# Designing a minibinder against a thioredoxin family protein

A tryptophan sits just ahead of a pair of cysteines in our target, a thioredoxin family protein from Apilactobacillus xinyiensis, and its broad ring offers a binder a natural landing place. We begin with a helical minibinder of 90 residues. Nothing here is measured: every structure and outcome comes from computation.

Target sequence: MNKFIEINDENFKEHTSNGYVLVDFRADWCPPCLMMNSVMEKVIDNTDFNDIKFLSVNIDKNNEVANEHDISSIPTFLLMKDGKIMNRLTGLQTTKNMSNVLYDLIK

Starting binder: DLEEELRVRAVKETFGNGLITAIKEGLSAETLRRAVRMAKNFVNDIKDPELRAEAREEARKGKRSFREELKKAAEKDPEMKELYDEIFNQ

Predicted starting complex, target first:
């Protein structure tokens, strides 16, 4: 069962260099991030996505990674394959759109 | 100030499309209540008066569409009705 793993400036590259990865850039004060938590609970329960690593970065604690990726709004989702950014989404997403984008990532 | 600009953008997202999307996704009334309270609280905490005014204006603009969608949900769900009354009839 997939769960979000919180990462930081020091281990971002290690966690994102291989395989399929979704990174959720967020903050504790962020209302659409709160609402997106409920959406992502539905998404990560889909066993078709078991090979995807689900990671989160708190932008208040991790300025370097956020700046490197030009994070200018939250939530921002980076979709990665073998260290390469394949797609970027910003703001609250529907379960349908997030699932469609994740199916495209693993295709 | 990047933090306060991100706060304004978060308010825009919340009241522009986020709350309506959350209703259509079936998120709970409690989640919606927390999101609205969170947005209101940190709008009040914005130090830059121009950014604070912008955030308040964006919240005001978005409430019409949110009200309409929440009213529809309230017809079917007593927790959504309680939320509607709390936000729009208090």
């Amino acid at each position: 069962m997939n769960k979000f793993i919180e990462i930081n400036d020091e281990n971002f590259k290690e966690h994102t260099s291989n395989g399929y990865v979704l990174v959720d850039f967020r903050a504790d004060w962020c209302p659409p991030c709160l609402m997106m938590n409920s959406v992502m609970e539905k998404v990560i329960d889909n066993t078709d996505f078991n090979d995807i690593k689900f990671l989160s970065v708190n932008i208040d604690k991790n300025n370097e990674v956020a700046n490197e990726h030009d994070i200018s709004s939250i939530p921002t989702f980076l979709l990665m394959k073998d260290g390469k950014i394949m797609n970027r989404l910003t703001g609250l997403q529907t379960t349908k759109n997030m699932s469609n984008v994740l199916y495209d990532l693993i295709k | 100030d990047l933090e306060e600009e991100l706060r304004v953008r978060a308010v825009k997202e919340t009241f522009g499309n986020g709350l309506i999307t959350a209703i259509k996704e079936g998120l709970s009334a409690e989640t919606l209540r927390r999101a609205v309270r969170m947005a209101k609280n940190f709008v009040n905490d914005i130090k830059d008066p121009e950014l604070r005014a912008e955030a308040r204006e964006e919240a005001r603009k978005g409430k019409r569409s949110f009200r309409e969608e929440l009213k529809k949900a309230a017809e079917k769900d007593p927790e959504m009705k309680e939320l509607y009354d709390e936000i729009f009839n208090q």

Each mutant is built on the current lead, the best design so far, and compared with it.

## E25Y

Problem: Binder Glu25, in helix 2, rests against target Thr94 and Thr95 and hydrogen-bonds to Thr95 and, through backbone, Lys42. Would you expect E25Y to loosen the binder's hold?

Solution: Yes, the predicted hold loosens. The mutant has no reliable pose, perhaps because a bulky ring cannot reproduce the carboxylate's hydrogen bonds.

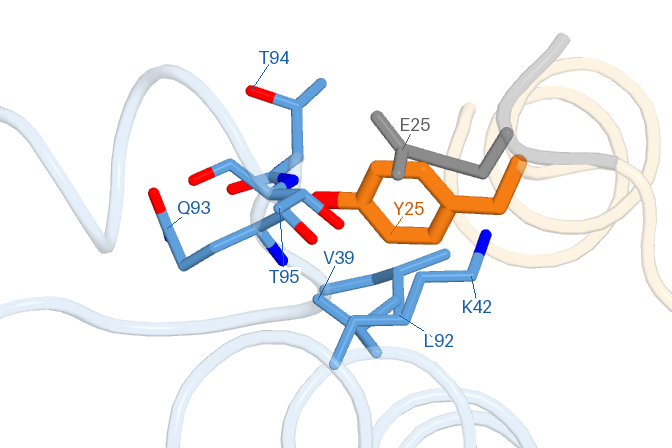
E25Y, overlaid on the earlier pose near target Lys42, Thr94 and Thr95, with the old side chain gray, the new one orange and target residues blue. Each close-up shows one of several predicted models, with close polar atoms joined by dashes; the text follows the consensus of the predictions, so the two can differ.

## E13D

Problem: Binder Glu13, in helix 1, touches target Pro32 and hydrogen-bonds to the Leu92 backbone. Does E13D help or harm binding?

Solution: Neither, really, in the prediction. The shorter aspartate only grazes target Pro32 and Ile74, suggesting that the lost bond contributes little. The starting design remains the lead.

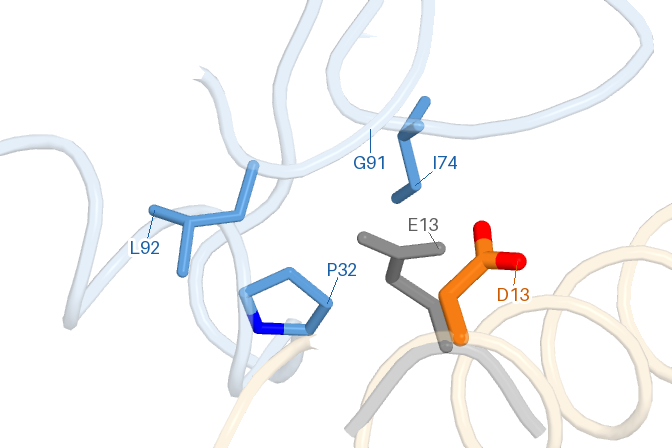
E13D beside target Pro32, Ile74 and Leu92.

## E13Q and G18D

Problem: Binder Glu13 contacts target Pro32 and Leu92, while Gly18, in helix 2, brushes target Met35 and Leu92. Is binding preserved, improved or reduced by E13Q with G18D?

Solution: Predicted binding improves, and this mutant becomes the current lead. Gln13 hydrogen-bonds to the target's Ile74 backbone, and Asp18 settles against target Pro32 and Leu92, though binder Glu25 loses its backbone bond with Lys42. Either new contact could explain the gain.

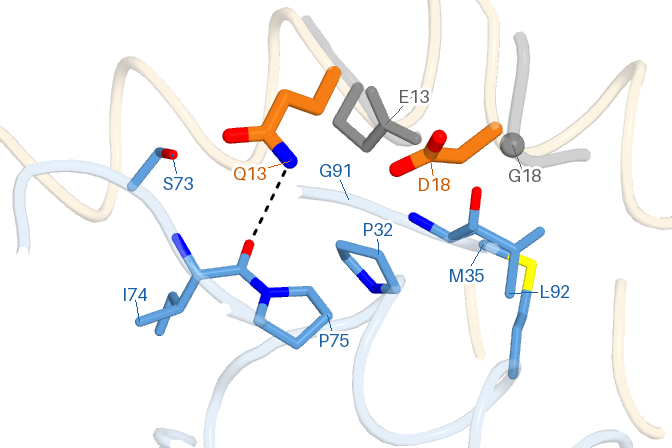
E13Q and G18D among target Pro32, Ile74 and Leu92.

## E25Q and A35E

Problem: In the current lead, binder Glu25 touches target Val39 and Thr94, hydrogen-bonds to Thr95 and forms a salt bridge with Lys42. Binder Ala35, in helix 3, lies against target Met35. How does E25Q with A35E compare with the lead?

Solution: It probably underperforms by a wide margin, and its placement is uncertain. One mutation removes a paired charge and the other puts a charge beside methionine, so either could be responsible.

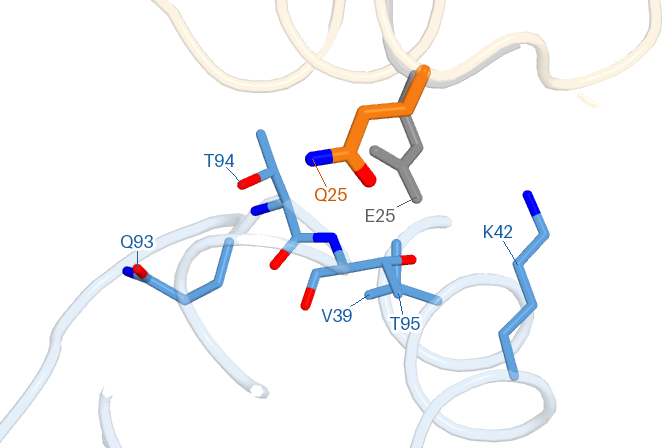
E25Q, overlaid on the earlier pose near target Lys42 and Thr95.

## D18V and L27M

Problem: Binder Asp18 meets target Pro32 and Leu92, and Leu27, in the loop after helix 2, meets target Met35 and Ser38. Would you expect D18V with L27M to weaken the hold?

Solution: Yes, the modelled hold is far weaker, with no dependable pose. This pair alone cannot tell us which mutation matters.

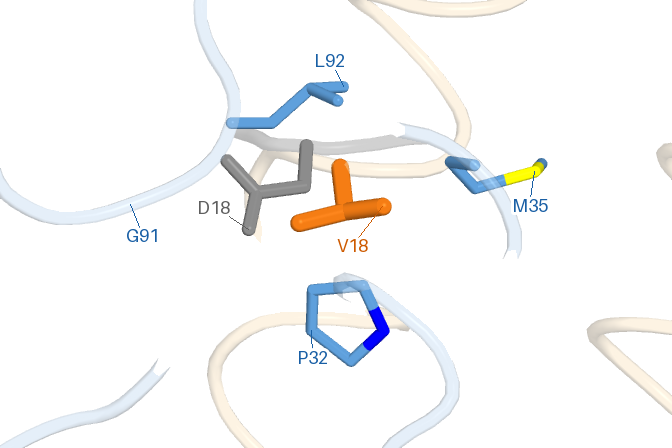
D18V near target Pro32, Met35 and Leu92.

## M38R

Problem: Binder Met38, in helix 3, covers target Trp29, Cys30, Pro31 and Leu34. Is M38R a help or a harm?

Solution: Neither, by prediction, so the lead stands. Arginine still touches target Trp29, Pro31 and Leu34 and adds a hydrogen bond to the Asp28 backbone. Its long carbon stem probably substitutes for methionine.

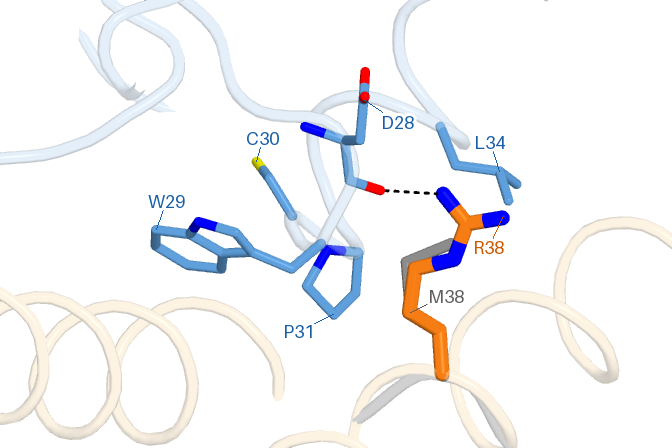
M38R beside target Asp28, Trp29, Pro31 and Leu34.

## M38N

Problem: Binder Met38 still lies on the patch around target Trp29 and Pro31. Does M38N preserve, improve or reduce binding?

Solution: Computed binding is reduced, and no convincing pose emerges. Short, polar asparagine probably offers this oily patch too little carbon.

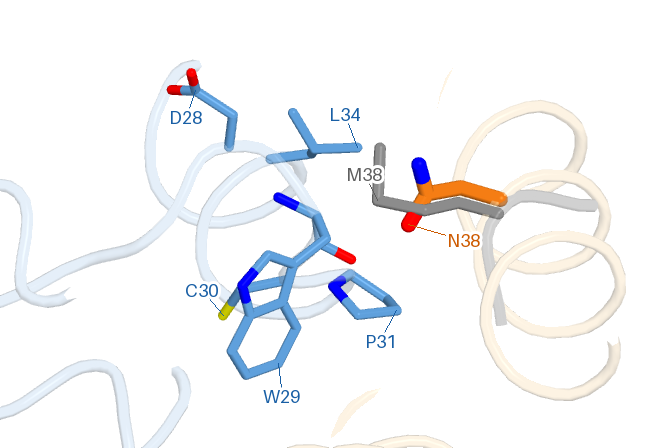
M38N near target Trp29, Pro31 and Leu34.

## A35L

Problem: Binder Ala35 rests its methyl group on target Met35. How does A35L fare against the current lead?

Solution: It probably falls far behind, and the model cannot place it with confidence. Leucine suits methionine chemically, so the likely trouble is lack of room.

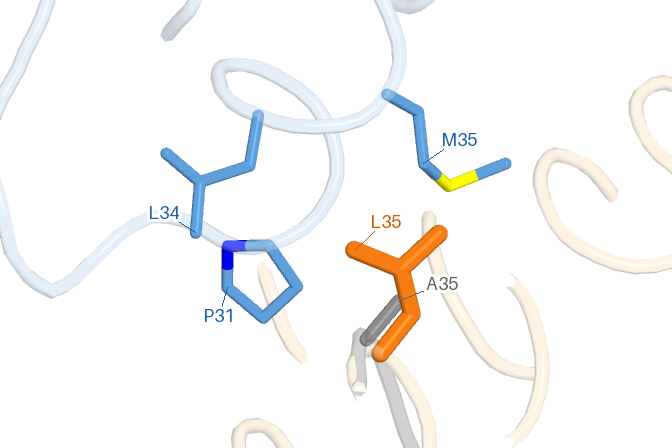
A35L near target Pro31, Leu34 and Met35.

## E25T

Problem: Binder Glu25 pairs with target Lys42 and hydrogen-bonds to Thr95. Should E25T loosen the hold?

Solution: Yes, the predicted hold slackens and the pose becomes doubtful. Threonine can form hydrogen bonds, but presumably lacks the reach and charge needed here.

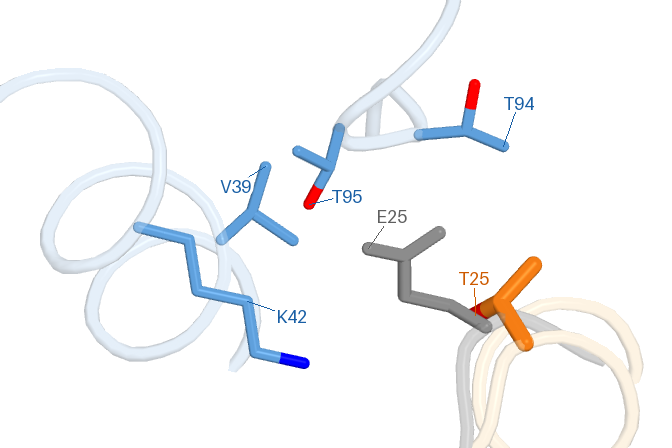
E25T near target Lys42, Thr94 and Thr95.

## L2E

Problem: Binder Leu2, at the start of helix 1, only skims target Asn67. Plainly put, does L2E help or harm?

Solution: Neither, as modelled. Glutamate makes no lasting target contact, as fits a peripheral position, and the mutation is not kept.

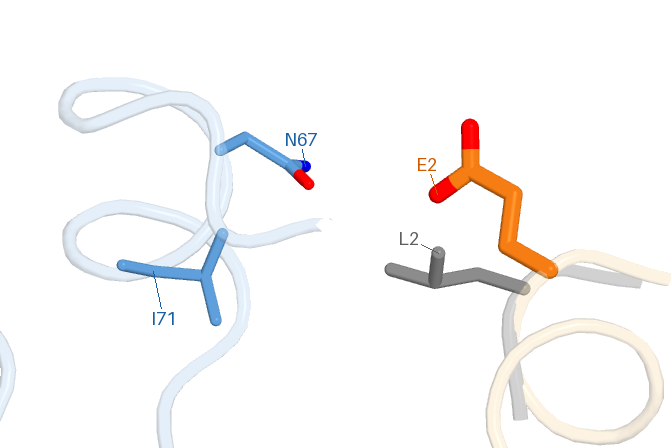
L2E near target Asn67 and Ile71.

## Q13W and E25N

Problem: Binder Gln13 bonds to the target's Ile74 backbone, and binder Glu25 engages target Lys42 and Thr95. Is binding preserved, improved or reduced after Q13W with E25N?

Solution: Predicted binding is greatly reduced, with no trustworthy pose. Tryptophan may crowd the target backbone and asparagine may fall short of its partners, but their effects cannot be separated.

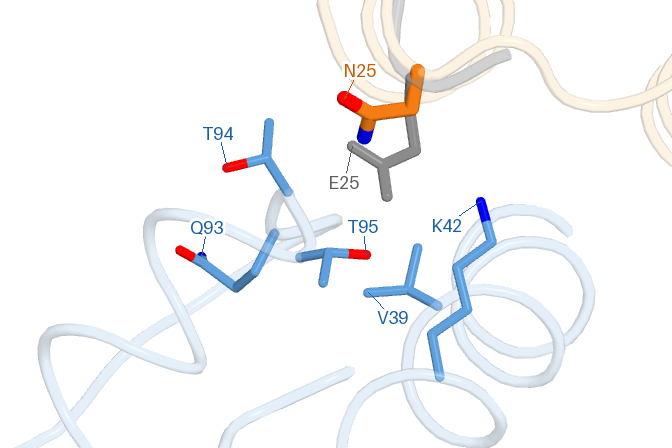
E25N, overlaid on the earlier pose near target Lys42 and Thr95.

## D18V

Problem: Binder Asp18 lies against target Pro32 and Leu92. How does D18V alone compare with the current lead?

Solution: It probably does far worse, and its pose is unresolved. D18V could therefore account for the earlier loss alongside L27M. The contacts do not explain this, since both neighbours are nonpolar, though valine's branched shape may fit the helix poorly.

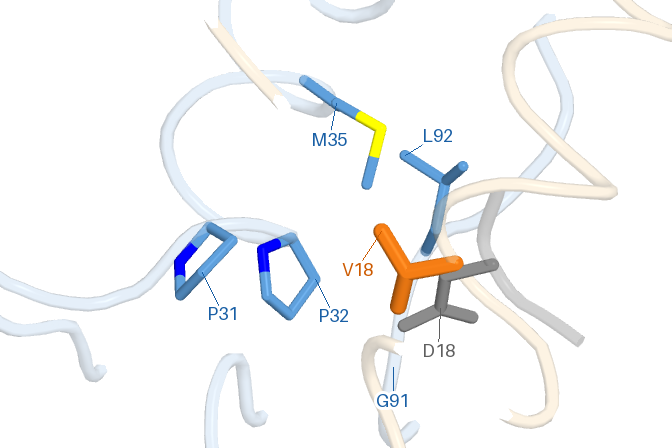
D18V, overlaid on the earlier pose near target Pro32 and Leu92.

## E25K

Problem: Binder Glu25 forms a salt bridge with target Lys42 and bonds to Thr95. Would you expect E25K to loosen the hold?

Solution: Yes, sharply, according to the model, which finds no secure pose. The reversed charge probably repels target Lys42, and lysine cannot accept hydrogen bonds from Thr95.

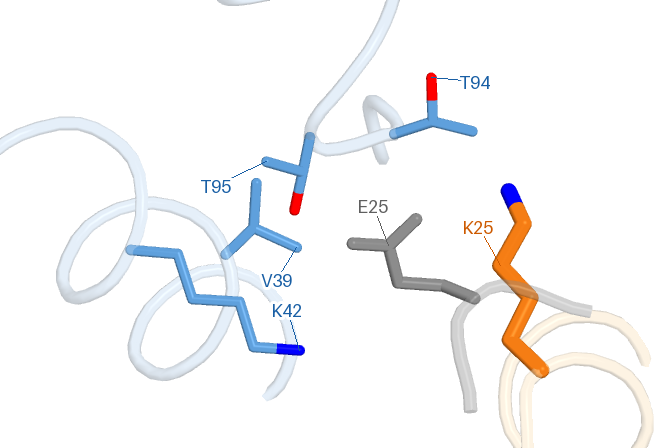
E25K near target Lys42, Thr94 and Thr95.

## M38L

Problem: Binder Met38 spans target Trp29, Cys30, Pro31 and Leu34. Does M38L help or harm binding?

Solution: It is predicted to help, and it becomes the current lead. Leucine contacts target Trp29, Cys30 and Pro31, while binder Glu25 loses some packing against target Thr95. Added contact does not explain the gain, but a nonpolar, less flexible side chain may settle more readily here.

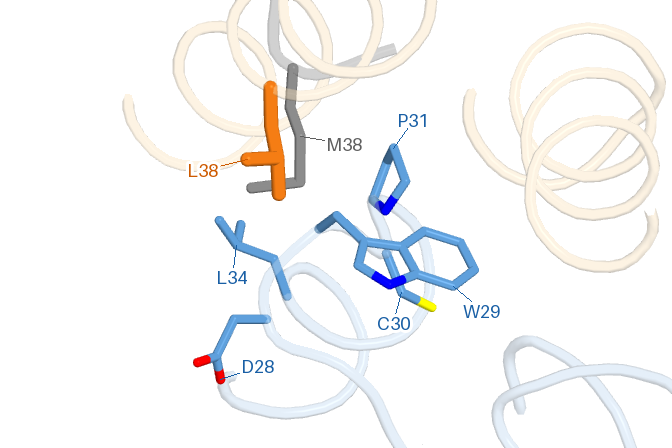
M38L beside target Trp29, Cys30 and Pro31.

## N44K

Problem: Binder Asn44, in helix 3, has no consistent target contact. Is binding preserved, improved or reduced by N44K?

Solution: Computed binding is preserved. Lysine also stays clear of the target, which likely explains the tie, and the lead is unchanged.

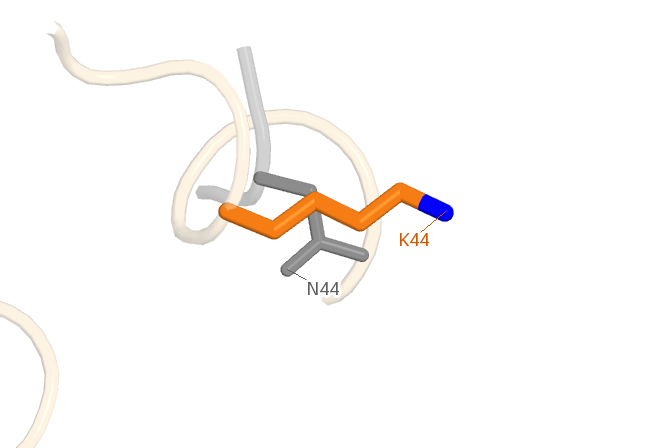
N44K, with no target residue close enough to be drawn.

## F42T

Problem: Binder Phe42, in helix 3, leans on target Trp29. How does F42T measure up against the current lead?

Solution: It probably outperforms it by a wide margin, and takes over as lead. Threonine hydrogen-bonds to the target's Trp29 backbone. That bond, perhaps with relief from crowding, seems worth more than the aromatic contact.

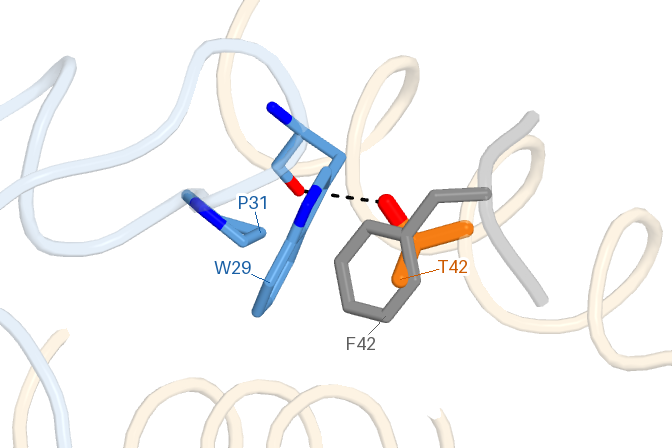
F42T beside target Trp29 and Pro31.

## E3M

Problem: Binder Glu3, in helix 1, makes no regular contact with the target. Would you expect E3M to loosen the hold?

Solution: No, the predicted hold is about the same, and the mutation is not kept. Methionine reaches target Ile59 and Asp60, but this contact at the rim apparently adds little.

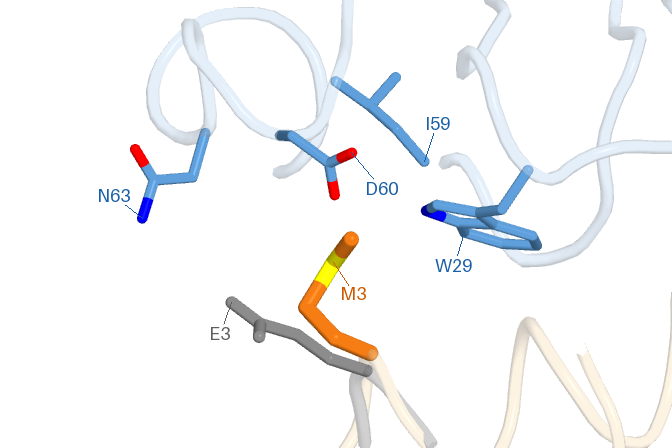
E3M beside target Ile59 and Asp60.

## The resulting design

The best design carries E13Q, G18D, M38L and F42T. Its predicted binding is far better than that of the starting design, and its interface is modelled with confidence.

Final binder: DLEEELRVRAVKQTFGNDLITAIKEGLSAETLRRAVRLAKNTVNDIKDPELRAEAREEARKGKRSFREELKKAAEKDPEMKELYDEIFNQ

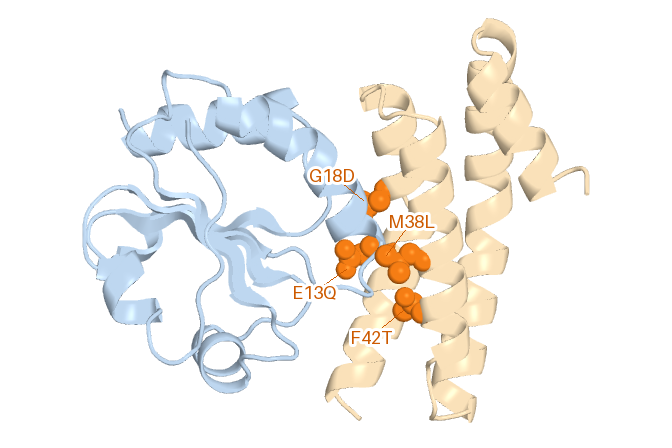
The whole final complex, with the target pale blue, the binder pale orange and side chains that differ from the start as orange spheres.

## What this target wants

The predictions favor nonpolar cover over target Trp29, Pro31 and Leu34. Binder Leu6, Arg7 and Ala10 surround the tryptophan, and Leu38 spans all three residues. At binder position 38, leucine does best, arginine matches methionine and asparagine is best avoided. At binder position 42, threonine is strongly preferred to phenylalanine.

They also favor hydrogen bonds to the target's backbone: binder Thr42 to Trp29, Arg9 to Ser72, Gln13 to Ile74 and Glu25 to Thr95. Keep glutamate at binder position 25, where tyrosine, threonine and especially lysine lower predicted binding. Keep Gln13 and Asp18 together, since their benefit appears as a pair, and avoid valine at position 18.

Target Met35 is enclosed by binder Leu19, Leu27, Thr31 and Ala35, and the models favor keeping that alanine small. The mutations tried at binder positions 2, 3 and 44, at the rim or beyond it, make little predicted difference.